The target is an RNA methyltransferase from Sphingomonadales.

Target sequence: MTGRSTIESLSNPLIKRMRLLREKRHRRAEGLFLAEGLRIATEARDDLDRDAAPIWLVAERLRDPGNLGTMLRTGDAVGAGGLILLGESTDPYAVEAVRASMGAIFTQKLVVARWDEFLPWLRQGPGQLVATWLGDDTQDYQAVRYTAPTFILTGNESQGLPPEYADAADVRVKMPMMGKADSLNAAVATAVMAYEVLNQRRNQ

Starting nanobody, numbered sequentially along the chain: EVQLVESGGGLVQAGGSLRLSCAASGSISSFKKMGWYRQAPGKQRVVVASITSDGITAYSNSVKGRFTISRDNAKNTVYLQMNSLKPEDTAVYYCWLNSRKHRQYWGQGTQVTVSS

Backbone model:
């Protein structure tokens, strides 16, 4: 039962380092957060290899640390290449995000980028951008064939995606809503999409 | 509704060339992106090449330098010129497009077989 004690201990070196990174002063000293551009928030500012994985998660202005952590956990579960954060998003090293990620923050690539960096990069190589969208011109998410690589784009928890971002997407999808709610939580919608993409690959 | 019809597949010797065509029922200048995927027996359908409405091309690493995607807006057709073909290029090749209304469409596929 050795794994249980290390998961729950706040003295675990990994959790202690996460606490230090939570304080912005220590993050600057450690050099783990990087300035502008397409970056990996872990160890190096390398270009992402879009061919390393068939699924990528992209979140625009993700404000809830719990949602961020849940998305990282989802990415780990489906074998995603990473999570790309666009715009002003919550601190990924906040305690709430780290806890919700169940360790995935240290195994999944995490990239912070501006839209004007991400979109040109995406267009220079293979892959499709699939936006979750509640407006017009959408397909049912199950009516789309998801091919490698697929970039799943989810918008801000309360405002959704800017229309400009949804317009840049290759495909817009929605999930059928059978009840009174107009939309799903951002992390939940991401998980449903990620597993549909994974399921199609498994059923090849 | 958009329909895509592929043509130009067939049997070819290794080192040879083929040109695939994909005719669309709508104007291809009004689409965001078009291209080709292929599916070898027992494998997943994977990207080969794509071209955006404003002419940006992208290729998988396995075909870069050998294949060229192009389009003819007047004929509503996208082409894939396949040179220096190898047995591993054997697959069903599918045309696809993403419309400006953000909808995905697929053709029925055309067989390409490269014999050694």
């Amino acid at each position: 039962m050795t794994g249980r004690s290390t998961i729950e201990s706040l003295s675990n070196p990994l959790i202690k380092r996460m606490r230090l990174l939570r304080e912005k002063r220590h993050r600057r000293a450690e050099g783990l957060f990087l300035a502008e551009g397409l970056r990996i928030a872990t160890e190096a500012r390398d270009d992402l290899d879009r061919d390393a994985a068939p699924i990528w998660l992209v979140a625009e202005r993700l404000r809830d640390p719990g949602n961020l952590g849940t998305m990282l956990r989802t990415g780990d579960a489906v074998g995603a290449g990473g999570l790309i954060l666009l715009g002003e998003s919550t601190d990924p090293y906040a305690v709430e995000a780290v806890r919700a990620s169940m360790g995935a923050i240290f195994t999944q690539k995490l990239v912070v980028a501006r839209w004007d960096e991400f979109l040109p990069w995406l267009r220079q190589g293979p892959g499709q951008l699939v936006a979750t969208w509640l407006g017009d011109d959408t397909q049912d998410y199950q009516a789309v064939r998801y091919t490698a690589p697929t970039f799943i784009l989810t918008g801000n928890e309360s405002q959704g995606l800017p229309p400009e971002y949804a317009d840049a997407a290759d495909v817009r999808v929605k999930m059928p809503m059978m009840g009174k709610a107009d939309s799903l939580n951002a992390a939940v919608a991401t998980a449903v999409m990620a597993y549909e993409v994974l399921n199609q690959r498994r059923n090849q | 509704e958009v329909q895509l019809v592929e043509s130009g597949g067939g049997l070819v010797q290794a080192g040879g060339s083929l040109r695939l065509s994909c005719a669309a029922s709508g104007s291809i200048s009004s689409f965001k992106k078009m291209g080709w995927y292929r599916q070898a027996p027992g494998k997943q359908r994977v990207v080969v090449a794509s071209i955006t409405s404003d002419g940006i091309t992208a290729y998988s690493n396995s075909v870069k330098g050998r294949f060229t995607i192009s389009r003819d807006n007047a004929k509503n057709t996208v082409y894939l010129q396949m040179n220096s073909l190898k047995p591993e290029d054997t697959a069903v090749y599918y045309c696809w497009l993403n419309s400006r209304k953000h909808r995905q469409y697929w053709g029925q596929g055309t067989q390409v077989t490269v014999s050694s």

All structures and changes in binding described here are computational predictions, not experimental observations.

## Candidate 1: H102Q

The binder's His102, in CDR3, lay against the target's Asp167, Val171 and Arg172, and hydrogen-bonded to Arg172 and the Ala169 backbone. With glutamine there, the candidate ranked far lower than the starting design, which remained the template. No reliable complex emerged. Glutamine can form hydrogen bonds, but probably could not fill the site as a flat, rigid ring did.

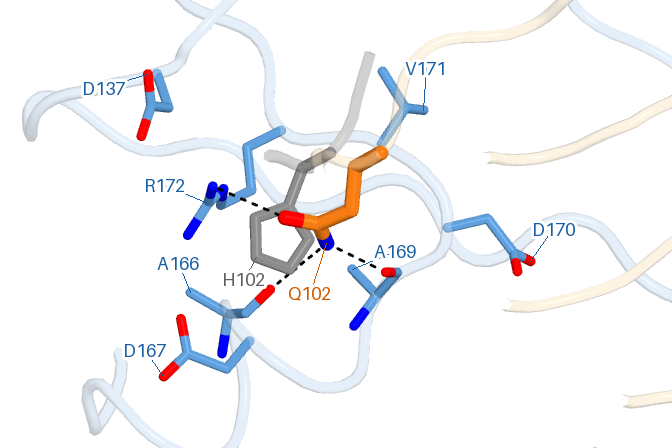
H102Q near the target's Asp167, Val171 and Arg172, with the old side chain gray, the new one orange and target residues blue. Throughout, dashed lines are the polar contacts of just the one model drawn; the description keeps to bonds found in a majority of the models.

## Candidate 2: H102D

The same histidine, nestled among the target's Asp167, Val171 and Arg172, next became aspartate. Predicted affinity fell sharply, and the binding mode was uncertain. Although aspartate might pair with Arg172, it lacks the ring and would bring negative charge close to the target's Asp167 and Asp170.

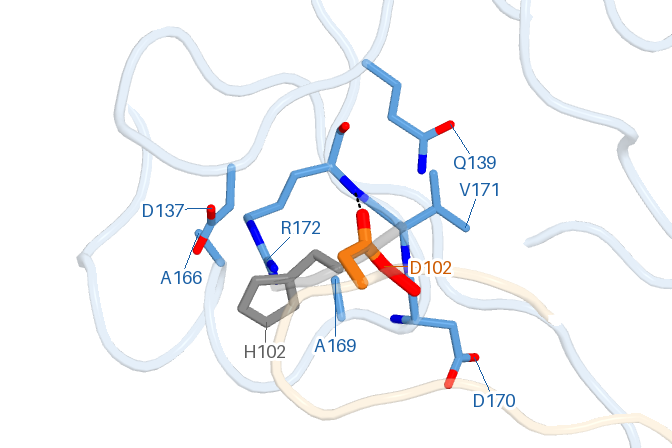
H102D with the target's Asp170, Val171 and Arg172.

## Candidate 3: K32E

Lys32, in the binder's CDR1, hydrogen-bonded to the backbone of the target's Asp167. Glutamate was predicted to impair binding severely, and the nanobody could not be placed with confidence. A carboxylate cannot donate a hydrogen bond to a backbone carbonyl, and this acidic patch would likely repel it.

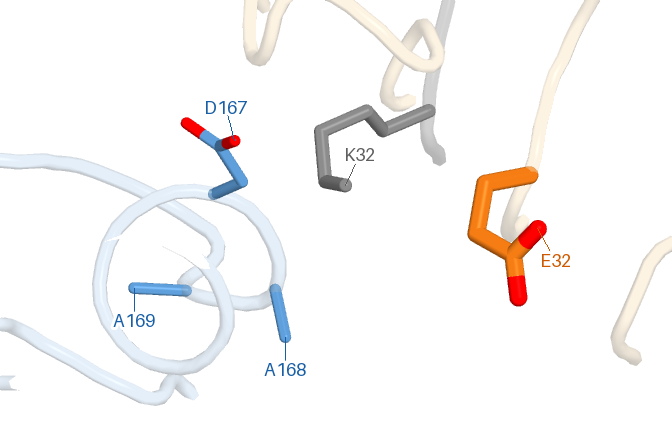
K32E beside the target's Asp167, Ala168 and Ala169.

## Candidate 4: A58S

The methyl group of the binder's Ala58, in CDR2, rested against Gly125 in a target loop. Serine at this position ranked far below the template and gave no dependable complex. A hydroxyl may be hard to accommodate in a close nonpolar contact, though that hardly explains so large an effect.

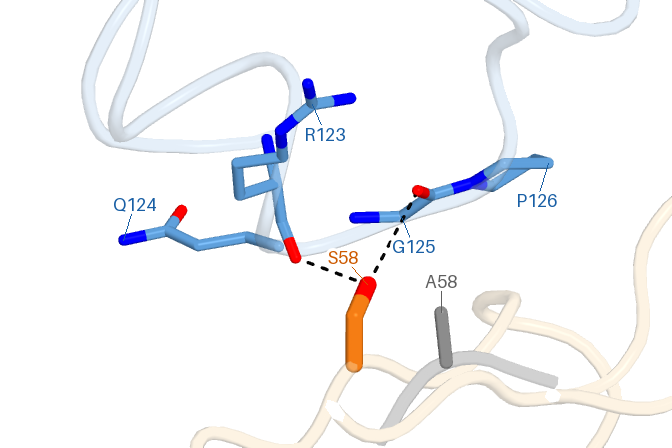
A58S next to the target's Gly125 and Pro126.

## Candidate 5: K101R

Lys101, in the binder's CDR3, leaned against the target's Asp137 without forming a salt bridge. Arginine was predicted to improve binding, and this candidate became the template.

Arg101 kept the contact and added a salt bridge to Asp137, plausibly because its broad guanidinium group reached the carboxylate more readily. The framework contacts also shifted. The binder's Arg45 and Val47 gained backbone hydrogen bonds with the target's Ala148, while its Tyr37 and Gln44 lost hydrogen bonds to Thr147 and the Arg201 backbone, respectively.

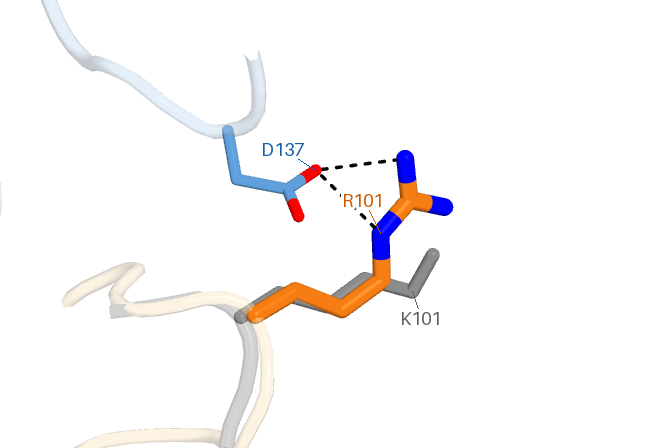
K101R and the target's Asp137.

## Candidate 6: H102G

In the new template, the binder's His102 hydrogen-bonded to the target's Asp167, Arg172 and Ala169 backbone, and still touched Val171. Replacing it with glycine caused a steep fall in predicted affinity. Gly102 only grazed the site, and the framework's backbone bonds to the target's Ala148 disappeared. A few hydrogen bonds formed elsewhere, but apparently could not make up for the missing ring.

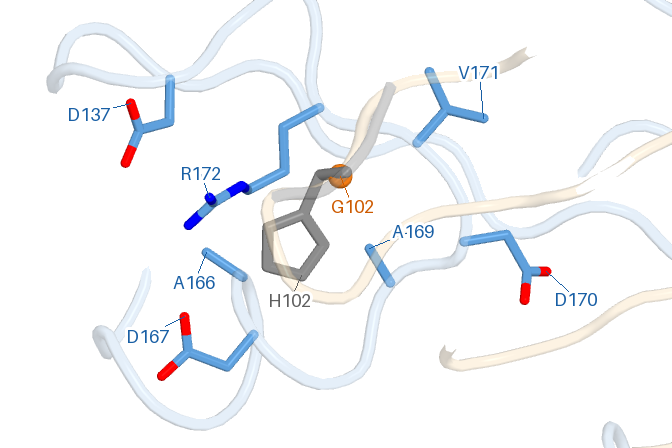
H102G amid the target's Asp167, Ala169, Val171 and Arg172.

## Candidate 7: I56T

The binder's Ile56, in CDR2, only brushed the target's Arg123 in the template. The threonine candidate ranked much lower, with no trustworthy placement on the target. So light a contact does not explain the loss, though the larger hydrophobic side chain may have supported the CDR2 loop.

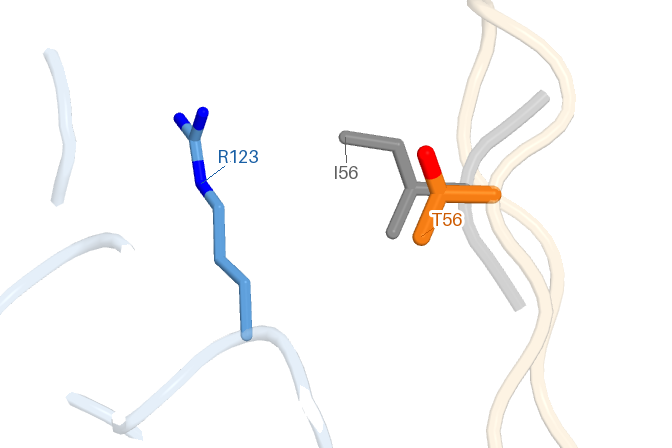
I56T near the target's Arg123.

## Candidate 8: T52V

Thr52, also in the binder's CDR2, had marginal contact with the target's Arg123. Valine, similar in shape but without the hydroxyl, was predicted to impair binding greatly.

Val52 made the same faint contact. Farther away, the binder's Gln104 lost its backbone hydrogen bond to the target's Gln139, while Tyr37 and Trp106 gained contacts with the target's Thr147. These changes offer no clear cause; the hydroxyl may have mattered within the nanobody itself.

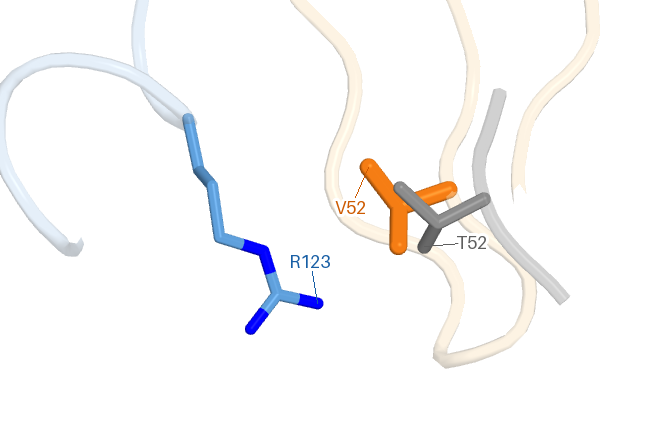
T52V near the target's Arg123.

## Candidate 9: T57W

The binder's Thr57 was another CDR2 residue at the fringe of the target's Arg123. With tryptophan in its place, predicted affinity dropped a long way. The indole found no lasting partner, and the binder's Arg45 and Val47 lost their backbone bonds to the target's Ala148. Despite small gains elsewhere, the added bulk may have disturbed how the nanobody sat.

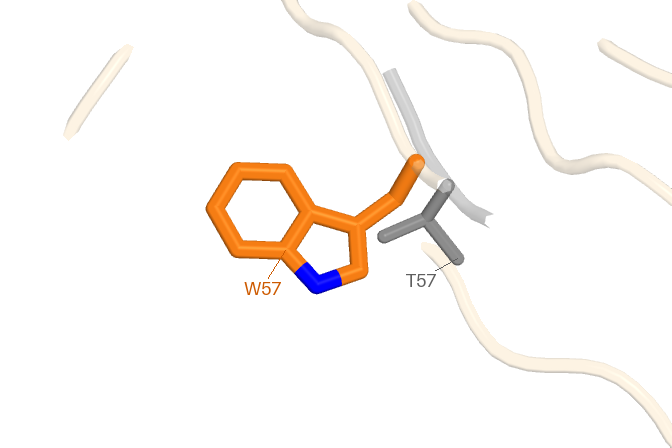
T57W, with no target residue close enough to be drawn.

## Candidate 10: D54Y

Asp54, in the binder's CDR2, formed a salt bridge with Arg123 on a target helix. Tyrosine ranked far lower and left the binding mode unresolved. The likely reason is that a neutral aromatic ring could not supply the negative charge that paired with the arginine.

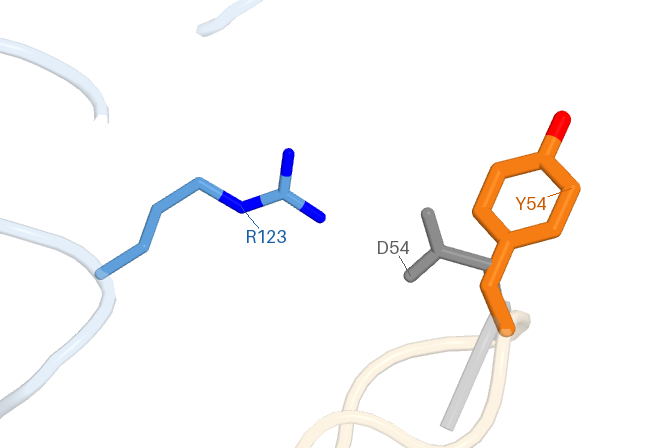
D54Y laid onto the template's pose, beside the target's Arg123.

## Candidate 11: R101S

Serine replaced the binder's Arg101, which lay against the target's Asp137 and formed a salt bridge with it. This was predicted to impair binding, so arginine stayed. Ser101 scarcely reached Asp137, and the binder's Arg103 and Gln104 lost packing against the target's Gln139 and Arg145, respectively, though other contacts appeared. Both reach and positive charge seemed to count here.

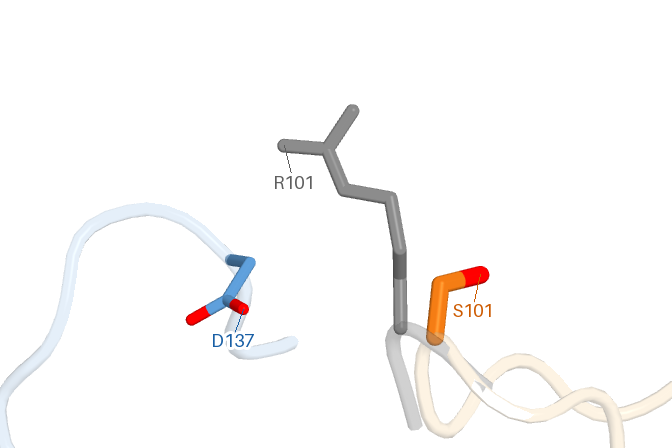
R101S and the target's Asp137.

## Candidate 12: H102Q

Glutamine again replaced the binder's His102, with its hydrogen bonds to the target's Asp167, Ala169 and Arg172, this time alongside Arg101. The candidate ranked far below the template, and once more no credible complex was found. The neighboring salt bridge apparently could not compensate for losing the imidazole.

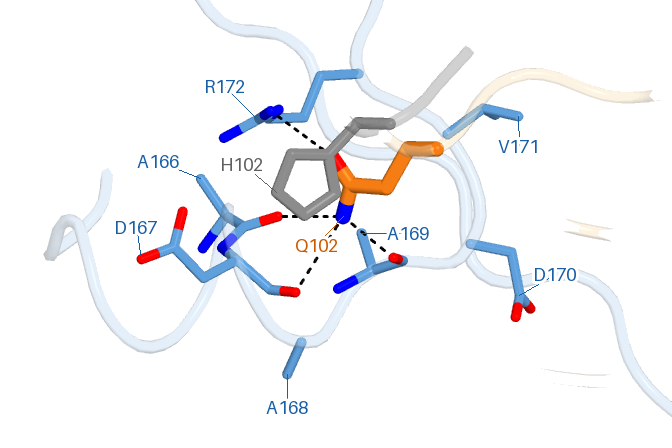
H102Q in the Arg101 template, near the target's Asp167, Val171 and Arg172.

## Candidate 13: D54Q

The binder's Asp54, the salt-bridge partner of the target's Arg123, was changed to glutamine. Predicted affinity fell heavily. Gln54 made no stable contact with the target, and new framework contacts through the binder's Tyr37 and Gln44 did not offset that. Together with the tyrosine result, this suggested that the position needed negative charge, with polarity alone falling short.

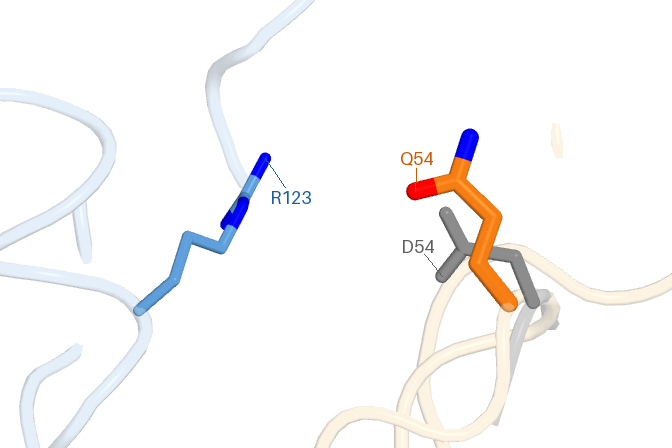
D54Q beside the target's Arg123.

## Candidate 14: Q104D

Gln104, in the binder's CDR3, lay along the target's Arg145 and hydrogen-bonded to its backbone, while its own backbone bonded to the target's Gln139. Aspartate was predicted to impair binding badly, and no convincing pose resulted. It is shorter, has no side-chain hydrogen bond donor and would sit near the target's Asp170, any of which could outweigh an attraction to Arg145.

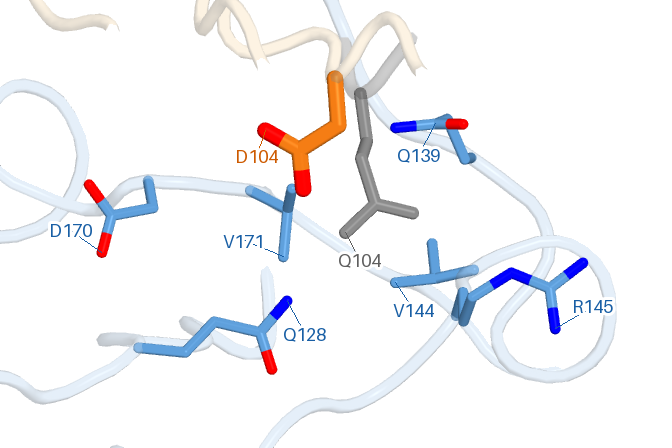
Q104D among the target's Gln128, Gln139, Arg145 and Asp170.

## Candidate 15: K33G

The binder's Lys33, in CDR1, made a salt bridge with the target's Asp170 and a hydrogen bond to the Gly127 backbone. Glycine ranked much lower, and the complex became uncertain. Removing the side chain presumably broke this link between separate target loops, and may also have loosened CDR1.

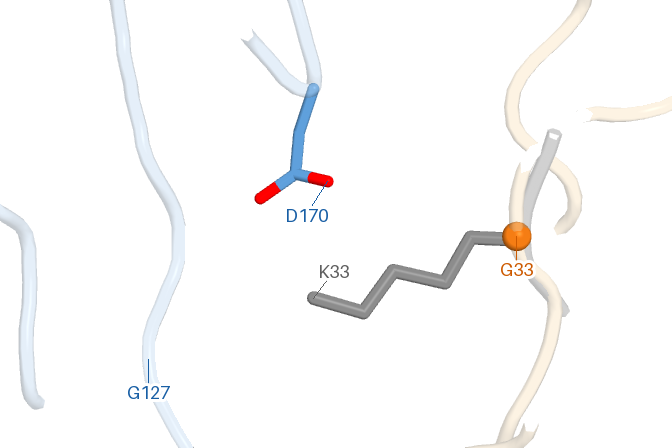
K33G laid onto the template's pose, with the target's Gly127 and Asp170.

## Candidate 16: N98D

Asn98, in the binder's CDR3, sat against the target's Asp170. On replacement with aspartate, predicted affinity fell sharply and no reliable arrangement was obtained. The shape was nearly unchanged, so the probable cause was exchanging a neutral amide for a carboxylate right beside another carboxylate.

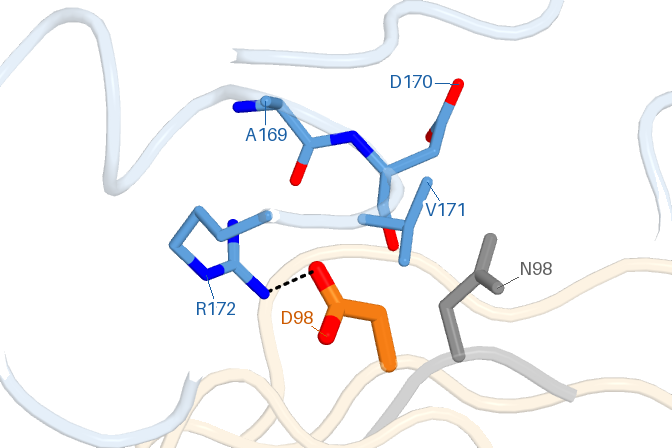
N98D near the target's Ala169, Asp170 and Val171.

## Candidate 17: N98L

Leucine was then tried in place of the binder's Asn98, against the target's Asp170. It too ranked far lower than the template.

Leu98 still touched Asp170, and some packing was gained elsewhere, but the binder's Lys33, Val47 and Gln104 lost hydrogen bonds to the target's Gly127, Ala148 and Gln139, respectively. Taken with the aspartate result, this pointed to a site suited to a small, neutral, polar side chain.

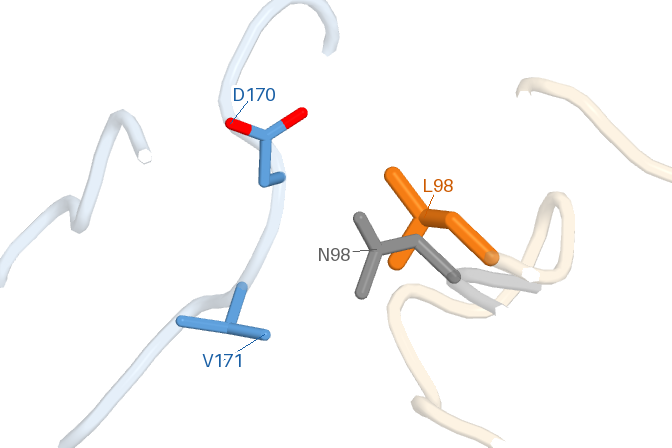
N98L beside the target's Asp170 and Val171.

## Candidate 18: R103H

Arg103, in the binder's CDR3, rested against the target's Gln139. With histidine there, predicted affinity rose, and the replacement was kept. His103 lay along the target's Asp137, Thr138 and Gln139 and hydrogen-bonded to the Thr138 backbone. The compact ring probably fitted this loop more closely than the long, flexible arginine had.

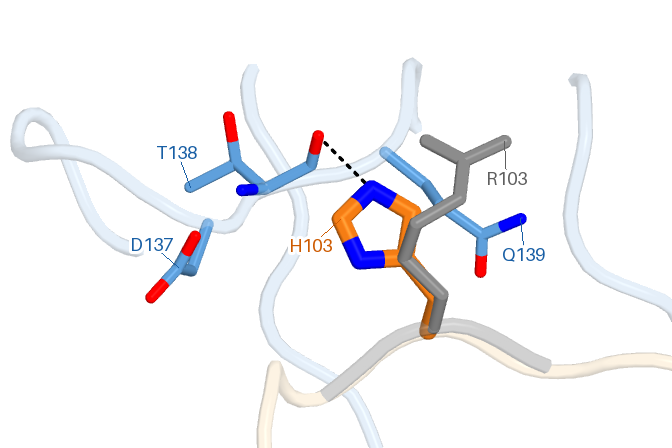
R103H with the target's Asp137, Thr138 and Gln139.

## The resulting design

The best design was candidate 18, carrying K101R and R103H. It ranked far higher than the starting nanobody, and its interface was predicted with confidence.

Final sequence: EVQLVESGGGLVQAGGSLRLSCAASGSISSFKKMGWYRQAPGKQRVVVASITSDGITAYSNSVKGRFTISRDNAKNTVYLQMNSLKPEDTAVYYCWLNSRRHHQYWGQGTQVTVSS

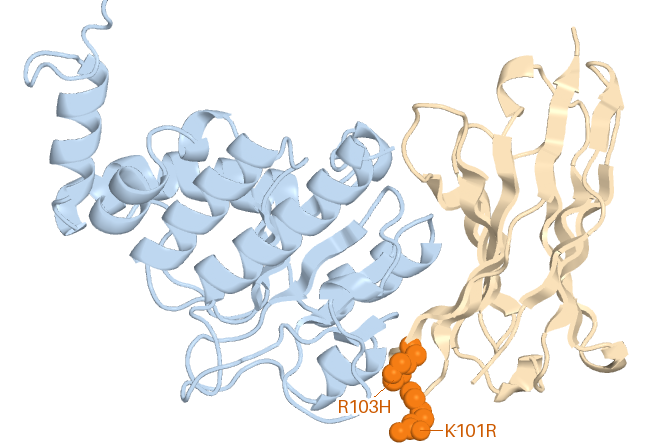
The final complex, with the target pale blue, the binder pale orange and the side chains that differ from the start shown as orange spheres.

## What this target wants from a binder

The predictions favored a CDR3 matched to the target's Asp137–Gln139 loop and Asp167–Arg172 stretch. That meant arginine at binder position 101 for the salt bridge with Asp137, and histidine at 103 to lie along the adjoining loop. Histidine at 102 combined packing with hydrogen bonding in a way that glutamine, aspartate and glycine did not reproduce. Neutral amides were preferred at 98 and 104.

Outside CDR3, the predictions favored lysines at 32 and 33, facing the target's Asp167 and Asp170, aspartate at 54 opposite Arg123, and alanine at 58 against Gly125. The binder's framework residues Tyr37, Gln44, Arg45, Val47 and Trp106 also contacted the target, largely around Arg145–Ala148, but were not varied.

The predictions argued against placing acidic side chains near the target's Asp167 and Asp170, removing the charge from a salt bridge, or putting leucine at binder position 98. They also argued against treating light contact as freedom to substitute: the binder's Thr52, Ile56 and Thr57 hardly met the target, yet the replacement tried at each ranked far lower.